# Changing a minibinder against a CheX-like domain

The starting design is a 68-residue minibinder that lays two helices against a chemotaxis phosphatase CheX-like domain-containing protein from Bacillales. All structures and binding effects here are computed, not measured.

Target: MSTSKVISNLLNGMIHSINKVVPVSIQHSRPSMITVPYQQDQIAVLIGMTGELKGNILLDGDKQHFSSLGESMYGMYLEDDMLISFIGEVGNMIAGNLTTYISSEGVEMDITPPSVMTGETTLHNFKQAIHLPFEAAGIGQFSILVSIQQ

Starting design: SKKYEKAARLRREFLATYKEVKKLKAAEKKAKGSESYKEISAKAKKKSDEMKRILKQHAQAMYVWQNS

The two are predicted to dock like this:
């Protein structure tokens, strides 16, 4: 499968996945490829990809936006260690749906347990990552990133 | 569908369990320094662990429903 086809399938899978998981209207910005280390200074969940596609999935957003997302999904604000657990499980849902989409295109992949990160972080393993910023209506802005290893 | 209903049930169970955790953590805070603190703290931790397990189960059920 060509590099262009892989990137197209990943982008379509990313769009499919956020629309499946996020319970409100999504408006995404123009996707881009990043080639420098990704700087994260909010809160994020990182999930590894294994199998035929190796790499990472990152969901990045403001803490308050994650709290609002939790309220949208469960009808109440999640705080402290439960918010962290929720962010991990949202990451799992998004990554799982991406995996299913990619598998339907004939590529086997699996995901690793999520790691939730808080504070300032520079991610040096994000070479040639697809970056998709999106707005969840009434909730706020997030970014989803997918990188692949060669 | 049965998969949707399982996800919906787990969502309700999570919410009920989370409300109970909040109540136990409030009681734990009030019991600080008392003889009952250890017992209340253990109950709060046990319920919090149950809540986290249910959250994971709900996420898995949502994934299954979304891909059925």
């Amino acid at each position: 499968m060509s590099t262009s086809k892989v990137i197209s399938n990943l982008l379509n899978g990313m769009i499919h996945s956020i629309n499946k998981v996020v319970p409100v209207s999504i408006q995404h910005s123009r996707p881009s490829m990043i080639t420098v280390p990704y700087q994260q200074d909010q809160i994020a969940v990182l999930i590894g990809m294994t199998g035929e596609l190796k790499g990472n999935i990152l969901l990045d957003g403001d803490k308050q936006h994650f709290s609002s997302l939790g309220e949208s999904m469960y009808g109440m604000y999640l705080e402290d260690d439960m918010l962290i657990s929720f962010i991990g499980e949202v990451g799992n849902m998004i990554a799982g749906n991406l995996t299913t989409y990619i598998s339907s295109e004939g590529v086997e992949m699996d995901i690793t347990p999520p790691s939730v990160m808080t504070g300032e972080t520079t991610l040096h393993n994000f070479k040639q990552a697809i970056h998709l910023p999106f707005e969840a209506a009434g909730i706020g802005q997030f970014s989803i990133l997918v990188s692949i290893q060669q | 569908s049965k998969k949707y209903e399982k996800a919906a049930r787990l969502r309700r169970e999570f919410l009920a369990t989370y409300k109970e955790v909040k109540k136990l953590k409030a009681a734990e805070k009030k019991a600080k320094g008392s003889e009952s603190y250890k017992e209340i703290s253990a109950k709060a931790k046990k319920k919090s662990d149950e809540m986290k397990r249910i959250l994971k189960q709900h996420a898995q059920a949502m994934y299954v429903w979304q891909n059925s």

The binder's first helix covers a largely hydrophobic patch formed by target Tyr74, Met76, Leu78 and Met82. Its second helix shares that patch and runs from target Asp81 past Glu89 and Met93 to Asn97, Thr100 and Lys20. Each step alters the running best, initially this design.

## Step 1: Phe14 to Asp

Q: Binder Phe14, in the first helix, rests against target Tyr74, Leu78 and Met82. Is the Asp variant predicted to bind more tightly than the running best?

A: No, less tightly. No reliable placement emerges, probably because a small, charged group suits this greasy patch poorly.

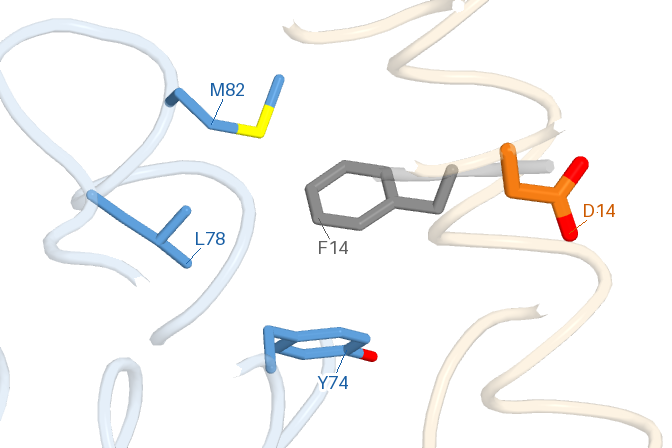
Phe14 to Asp, overlaid on the earlier pose by target Tyr74, Leu78 and Met82, with the old side chain gray, the new orange and target residues blue. Each close-up shows one of several predicted models, with close polar atoms joined by dashes; only those that persist from model to model count as bonds in the text.

## Step 2: Arg11 to Tyr

Q: Binder Arg11, in the first helix, hydrogen-bonds to the backbone of target Met73 and touches Tyr74. For predicted binding, is Tyr an upgrade or a downgrade?

A: A downgrade. The binder's position becomes uncertain. A rigid ring may be unable to reach that backbone as a flexible chain does.

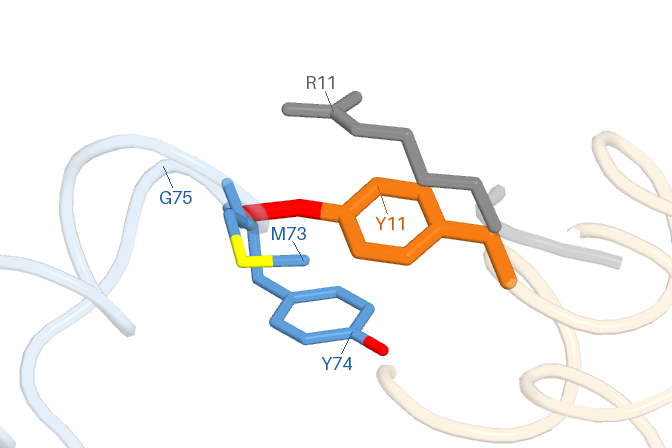
Arg11 to Tyr beside target Met73, Tyr74 and Gly75.

## Step 3: Arg11 to Lys and Lys22 to Gln

Q: Binder Arg11 meets target Met73 and Tyr74, while binder Lys22, farther along, makes no lasting contact. Which direction does predicted affinity move with Lys11 and Gln22?

A: Upward, and both carry forward. Lys11 keeps arginine's contacts, and Gln22 stays off the target. Binder Phe14 gains target Met76, while binder Leu15 loses target Tyr74 and binder Tyr18 loses target Tyr77 and Leu78. Neither change can be credited alone.

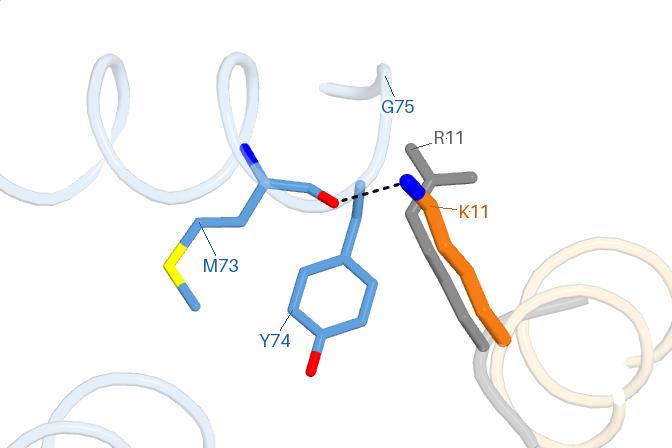
Arg11 to Lys beside target Met73, Tyr74 and Gly75.

## Step 4: Leu15 to Phe and Tyr18 to Ile

Q: Binder Leu15 and Tyr18 both lean on Met76 in a target loop. Is the Phe15 and Ile18 variant expected to bind more tightly?

A: No, far less tightly. It has no dependable pose. The new ring might crowd the loop, or isoleucine might fit it badly.

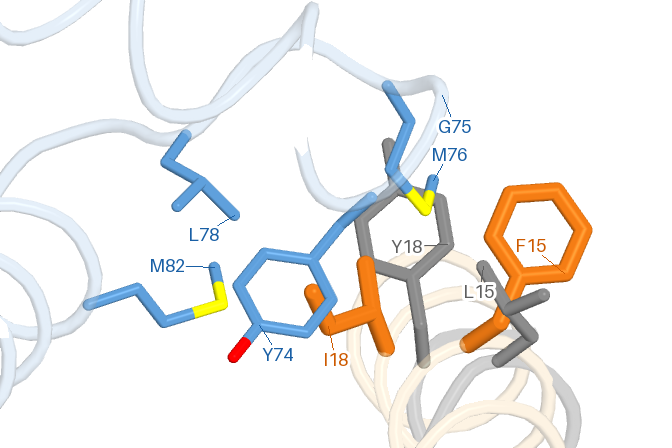
Leu15 to Phe and Tyr18 to Ile near target Tyr74, Met76, Leu78 and Met82.

## Step 5: Lys52 to Val and His58 to Phe

Q: In the second helix, binder Lys52 forms a salt bridge with target Asp81 and touches Met82. Binder His58 hydrogen-bonds to target Tyr74. For predicted binding, is Val52 with Phe58 an upgrade or a downgrade?

A: A large downgrade, with no trustworthy placement. Neither new side chain can make those polar bonds, which may explain the loss.

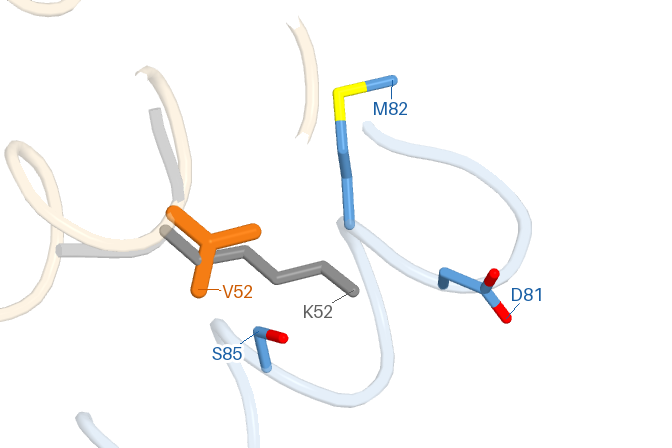
Lys52 to Val near target Asp81, Met82 and Ser85.

## Step 6: Lys11 to Met and Gln66 to Tyr

Q: Binder Lys11 hydrogen-bonds to target Met73, and binder Gln66, near the second helix's end, to target Lys20 and Asn97. Where does computed affinity move with Met11 and Tyr66?

A: Sharply downward. The pose is unresolved. Methionine's side chain cannot donate a hydrogen bond, and tyrosine may not fit glutamine's place. Either could matter.

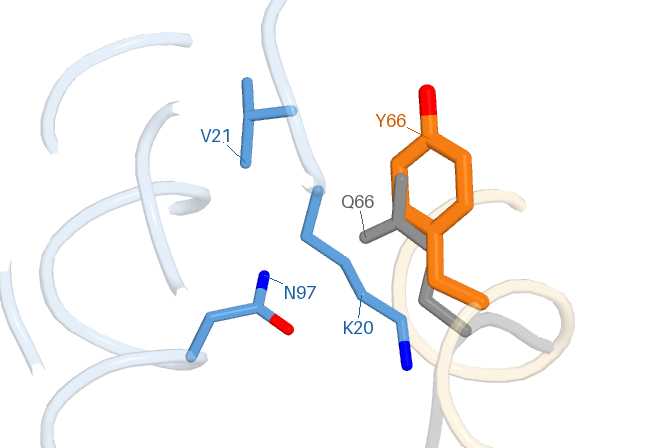
Gln66 to Tyr near target Lys20, Val21 and Asn97.

## Step 7: Tyr18 to Gln and Tyr63 to Ser

Q: Binder Tyr18 touches target Met76. Binder Tyr63, in the second helix, covers target Gly96 and Asn97 and hydrogen-bonds to Thr100. Is the Gln18 and Ser63 variant predicted to bind more tightly?

A: No, much less tightly. It cannot be placed with confidence. Serine may leave the surface at target Gly96 uncovered, though Gln18 could also contribute.

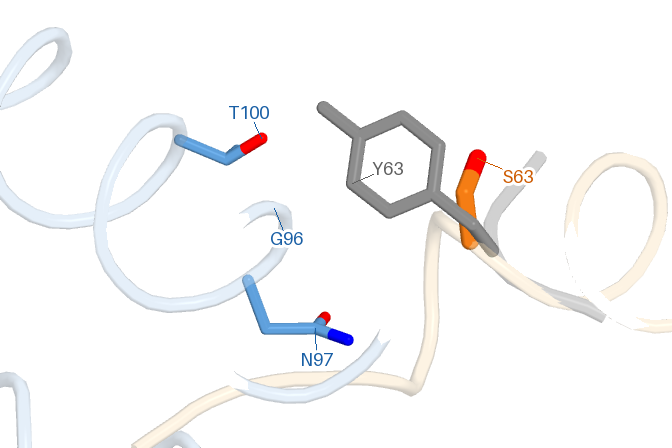
Tyr63 to Ser, overlaid on the earlier pose by target Gly96, Asn97 and Thr100.

## Step 8: Tyr63 to Leu

Q: Binder Tyr63 still meets target Gly96, Asn97 and Thr100. For modelled binding, is Leu an upgrade or a downgrade?

A: An upgrade, and Leu63 joins the running best. It still covers target Gly96 and Asn97, while binder Asn67 switches its hydrogen bond from target Asn97 to Thr100. Glycine has no side chain, so it probably leaves a shallow hollow that suits a compact hydrophobic group.

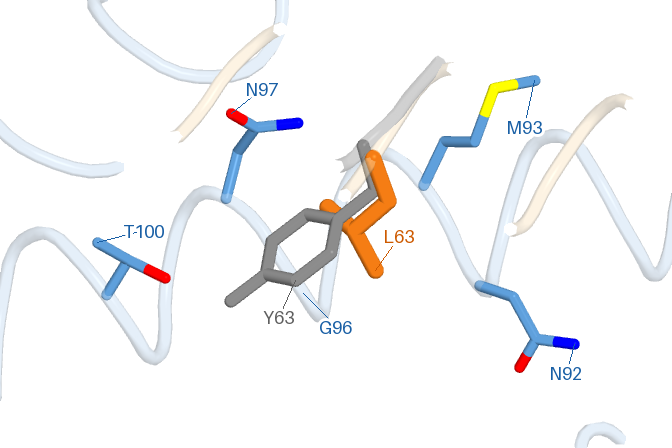
Tyr63 to Leu against target Met93, Gly96, Asn97 and Thr100.

## Step 9: Ala59 to Ile

Q: Binder Ala59, in the second helix, sits against target Glu89 and Met93. Which direction does predicted affinity move with Ile?

A: Steeply downward. Ile59 keeps both neighbors, but binder Lys56 loses a salt bridge to target Glu89, and binder Leu63 leaves target Asn97. First-helix contacts also shift, suggesting that the added bulk displaces the binder.

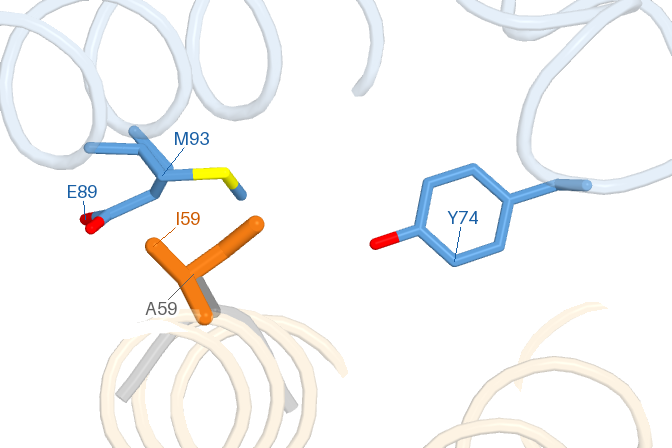
Ala59 to Ile among target Tyr74, Glu89 and Met93.

## Step 10: Tyr18 to Val and His58 to Ile

Q: Binder Tyr18 touches target Met76, and binder His58 lies against target Tyr74, sharing a hydrogen bond. Is the Val18 and Ile58 variant expected to bind more tightly?

A: No, far less tightly, and its placement is unreliable. Losing histidine's bond is a plausible cause, as in step 5, but neither step isolates it.

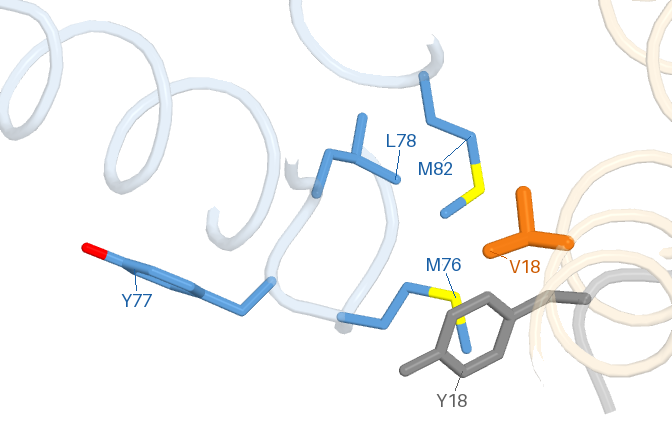
Tyr18 to Val near target Met76, Tyr77, Leu78 and Met82.

## Step 11: Phe14 to Tyr and Asn67 to Ser

Q: Binder Phe14 contacts target Tyr74, Met76, Leu78 and Met82, and binder Asn67 hydrogen-bonds to target Thr100. For predicted binding, is Tyr14 with Ser67 an upgrade or a downgrade?

A: A downgrade. Tyr14 loses target Leu78 and Met82, and Ser67 only grazes Thr100. The hydroxyl may be unwelcome in the hydrophobic patch, and serine may be too short.

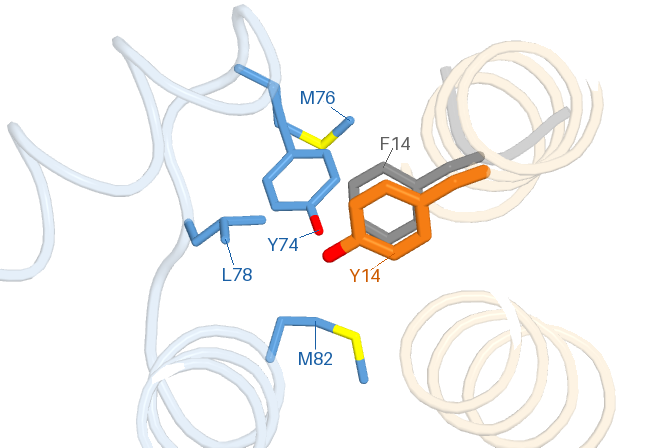
Phe14 to Tyr among target Tyr74, Met76, Leu78 and Met82.

## Step 12: Tyr18 to Thr and Leu63 to Thr

Q: Binder Tyr18 meets target Met76, and binder Leu63 covers target Gly96 and Asn97. Where does computed affinity move with threonine at both?

A: Downward. Thr18 keeps Met76, Thr63 keeps only Gly96, and binder Phe14 loses target Met76 and Leu78. Thinner hydrophobic coverage may be responsible.

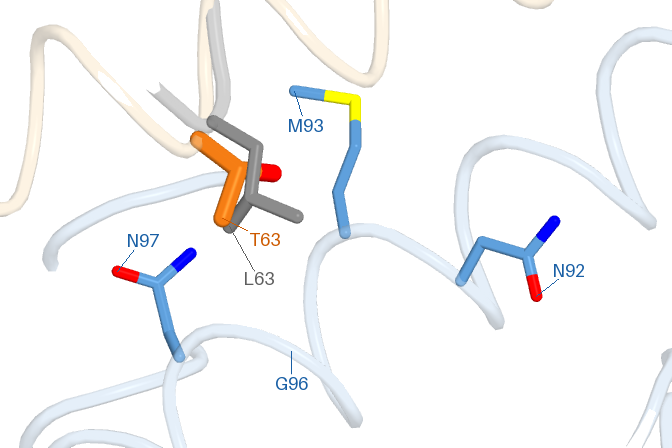
Leu63 to Thr near target Met93, Gly96 and Asn97.

## Step 13: Leu63 to Val

Q: Binder Leu63 lies over target Gly96 and Asn97. Is the Val variant predicted to bind more tightly?

A: No, about as tightly, so leucine stays. Val63 trades target Asn97 for Met93, amid gains and losses elsewhere. Either aliphatic side chain seems adequate.

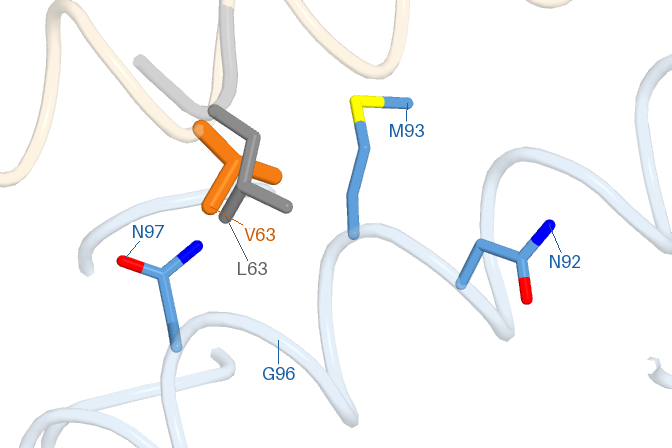
Leu63 to Val near target Met93, Gly96 and Asn97.

## Step 14: Leu15 to Trp and Met51 to Ile

Q: Binder Leu15 touches target Met76, and binder Met51, in the second helix, touches target Met82. For modelled binding, is Trp15 with Ile51 an upgrade or a downgrade?

A: A large downgrade. Both keep their partners, and although binder Phe14 loses target Met76, other contacts form. The contacts do not explain so large a drop.

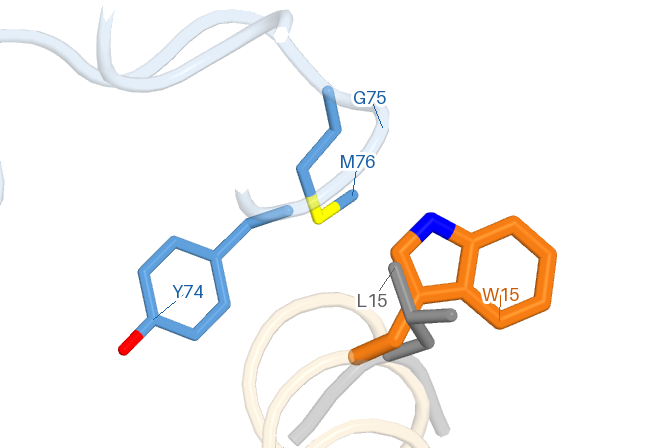
Leu15 to Trp beside target Tyr74, Gly75 and Met76.

## Step 15: Tyr18 to Asn

Q: Binder Tyr18 rests on target Met76. Which direction does predicted affinity move with Asn?

A: Upward, and Asn18 is kept. It touches the same methionine, so the contacts offer no explanation. The ring appears dispensable, which cautions against blaming its removal for the earlier paired losses.

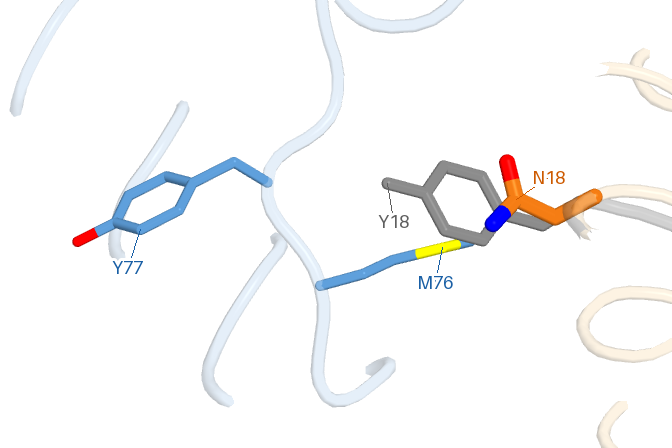
Tyr18 to Asn beside target Met76 and Tyr77.

## Step 16: Leu15 to Val and Leu63 to Val

Q: Binder Leu15 meets target Met76, and binder Leu63 meets target Gly96 and Asn97. Is the double valine variant expected to bind more tightly?

A: Yes, more tightly, and both are kept. Val15 just brushes target Tyr74 and Met76, Val63 settles against target Met93 and Gly96, and binder Asn67 returns its hydrogen bond to target Asn97. Val63 alone made little difference before Asn18 arrived, so the gain may come from Val15 or from the combination.

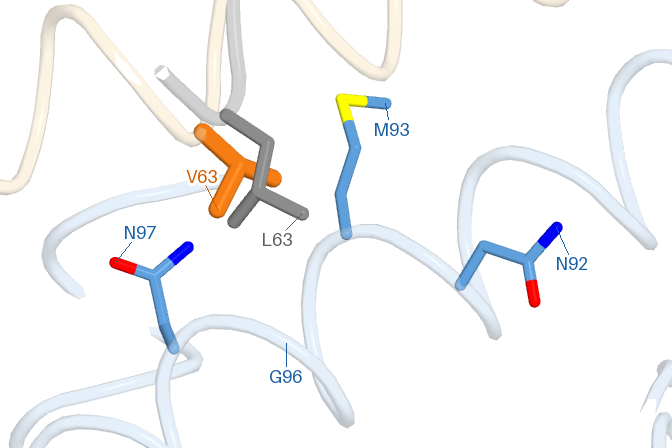
Leu63 to Val against target Asn92, Met93, Gly96 and Asn97.

## What this target wants

The best design carries Lys11, Val15, Asn18, Gln22 and Val63. Its predicted binding ranks far above the start's, and its interface is confidently modelled.

Final design: SKKYEKAARLKREFVATNKEVQKLKAAEKKAKGSESYKEISAKAKKKSDEMKRILKQHAQAMVVWQNS

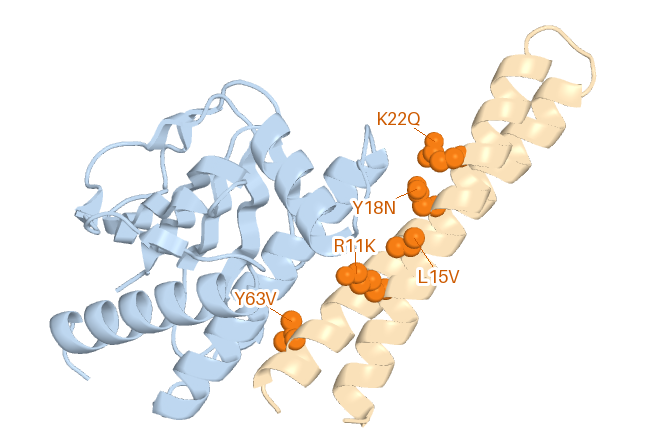
The final complex, with the target pale blue, the binder pale orange and side chains that differ from the start as orange spheres.

On the binder's first helix, the predictions favor phenylalanine at 14 for the target's hydrophobic patch, a flexible hydrogen-bond donor at 11 for the backbone of target Met73, and modest side chains, valine at 15 and asparagine at 18, beside target Met76.

On the second helix, they favor tiny alanine at 59 and leucine or valine at 63, over target Gly96. Binder Met51 and Leu55 add hydrophobic contact. Polar links join binder Lys52 and Lys56 to target Asp81 and Glu89, binder His58 to target Tyr74, and binder Gln66 and Asn67 to target Asn97, though none of these residues is tested alone.

The predictions disfavor aspartate at binder position 14, tyrosine at 11 and bulk at 59. Paired changes also argue, less certainly, against large rings at 15 and against trading the polar links for hydrophobic side chains.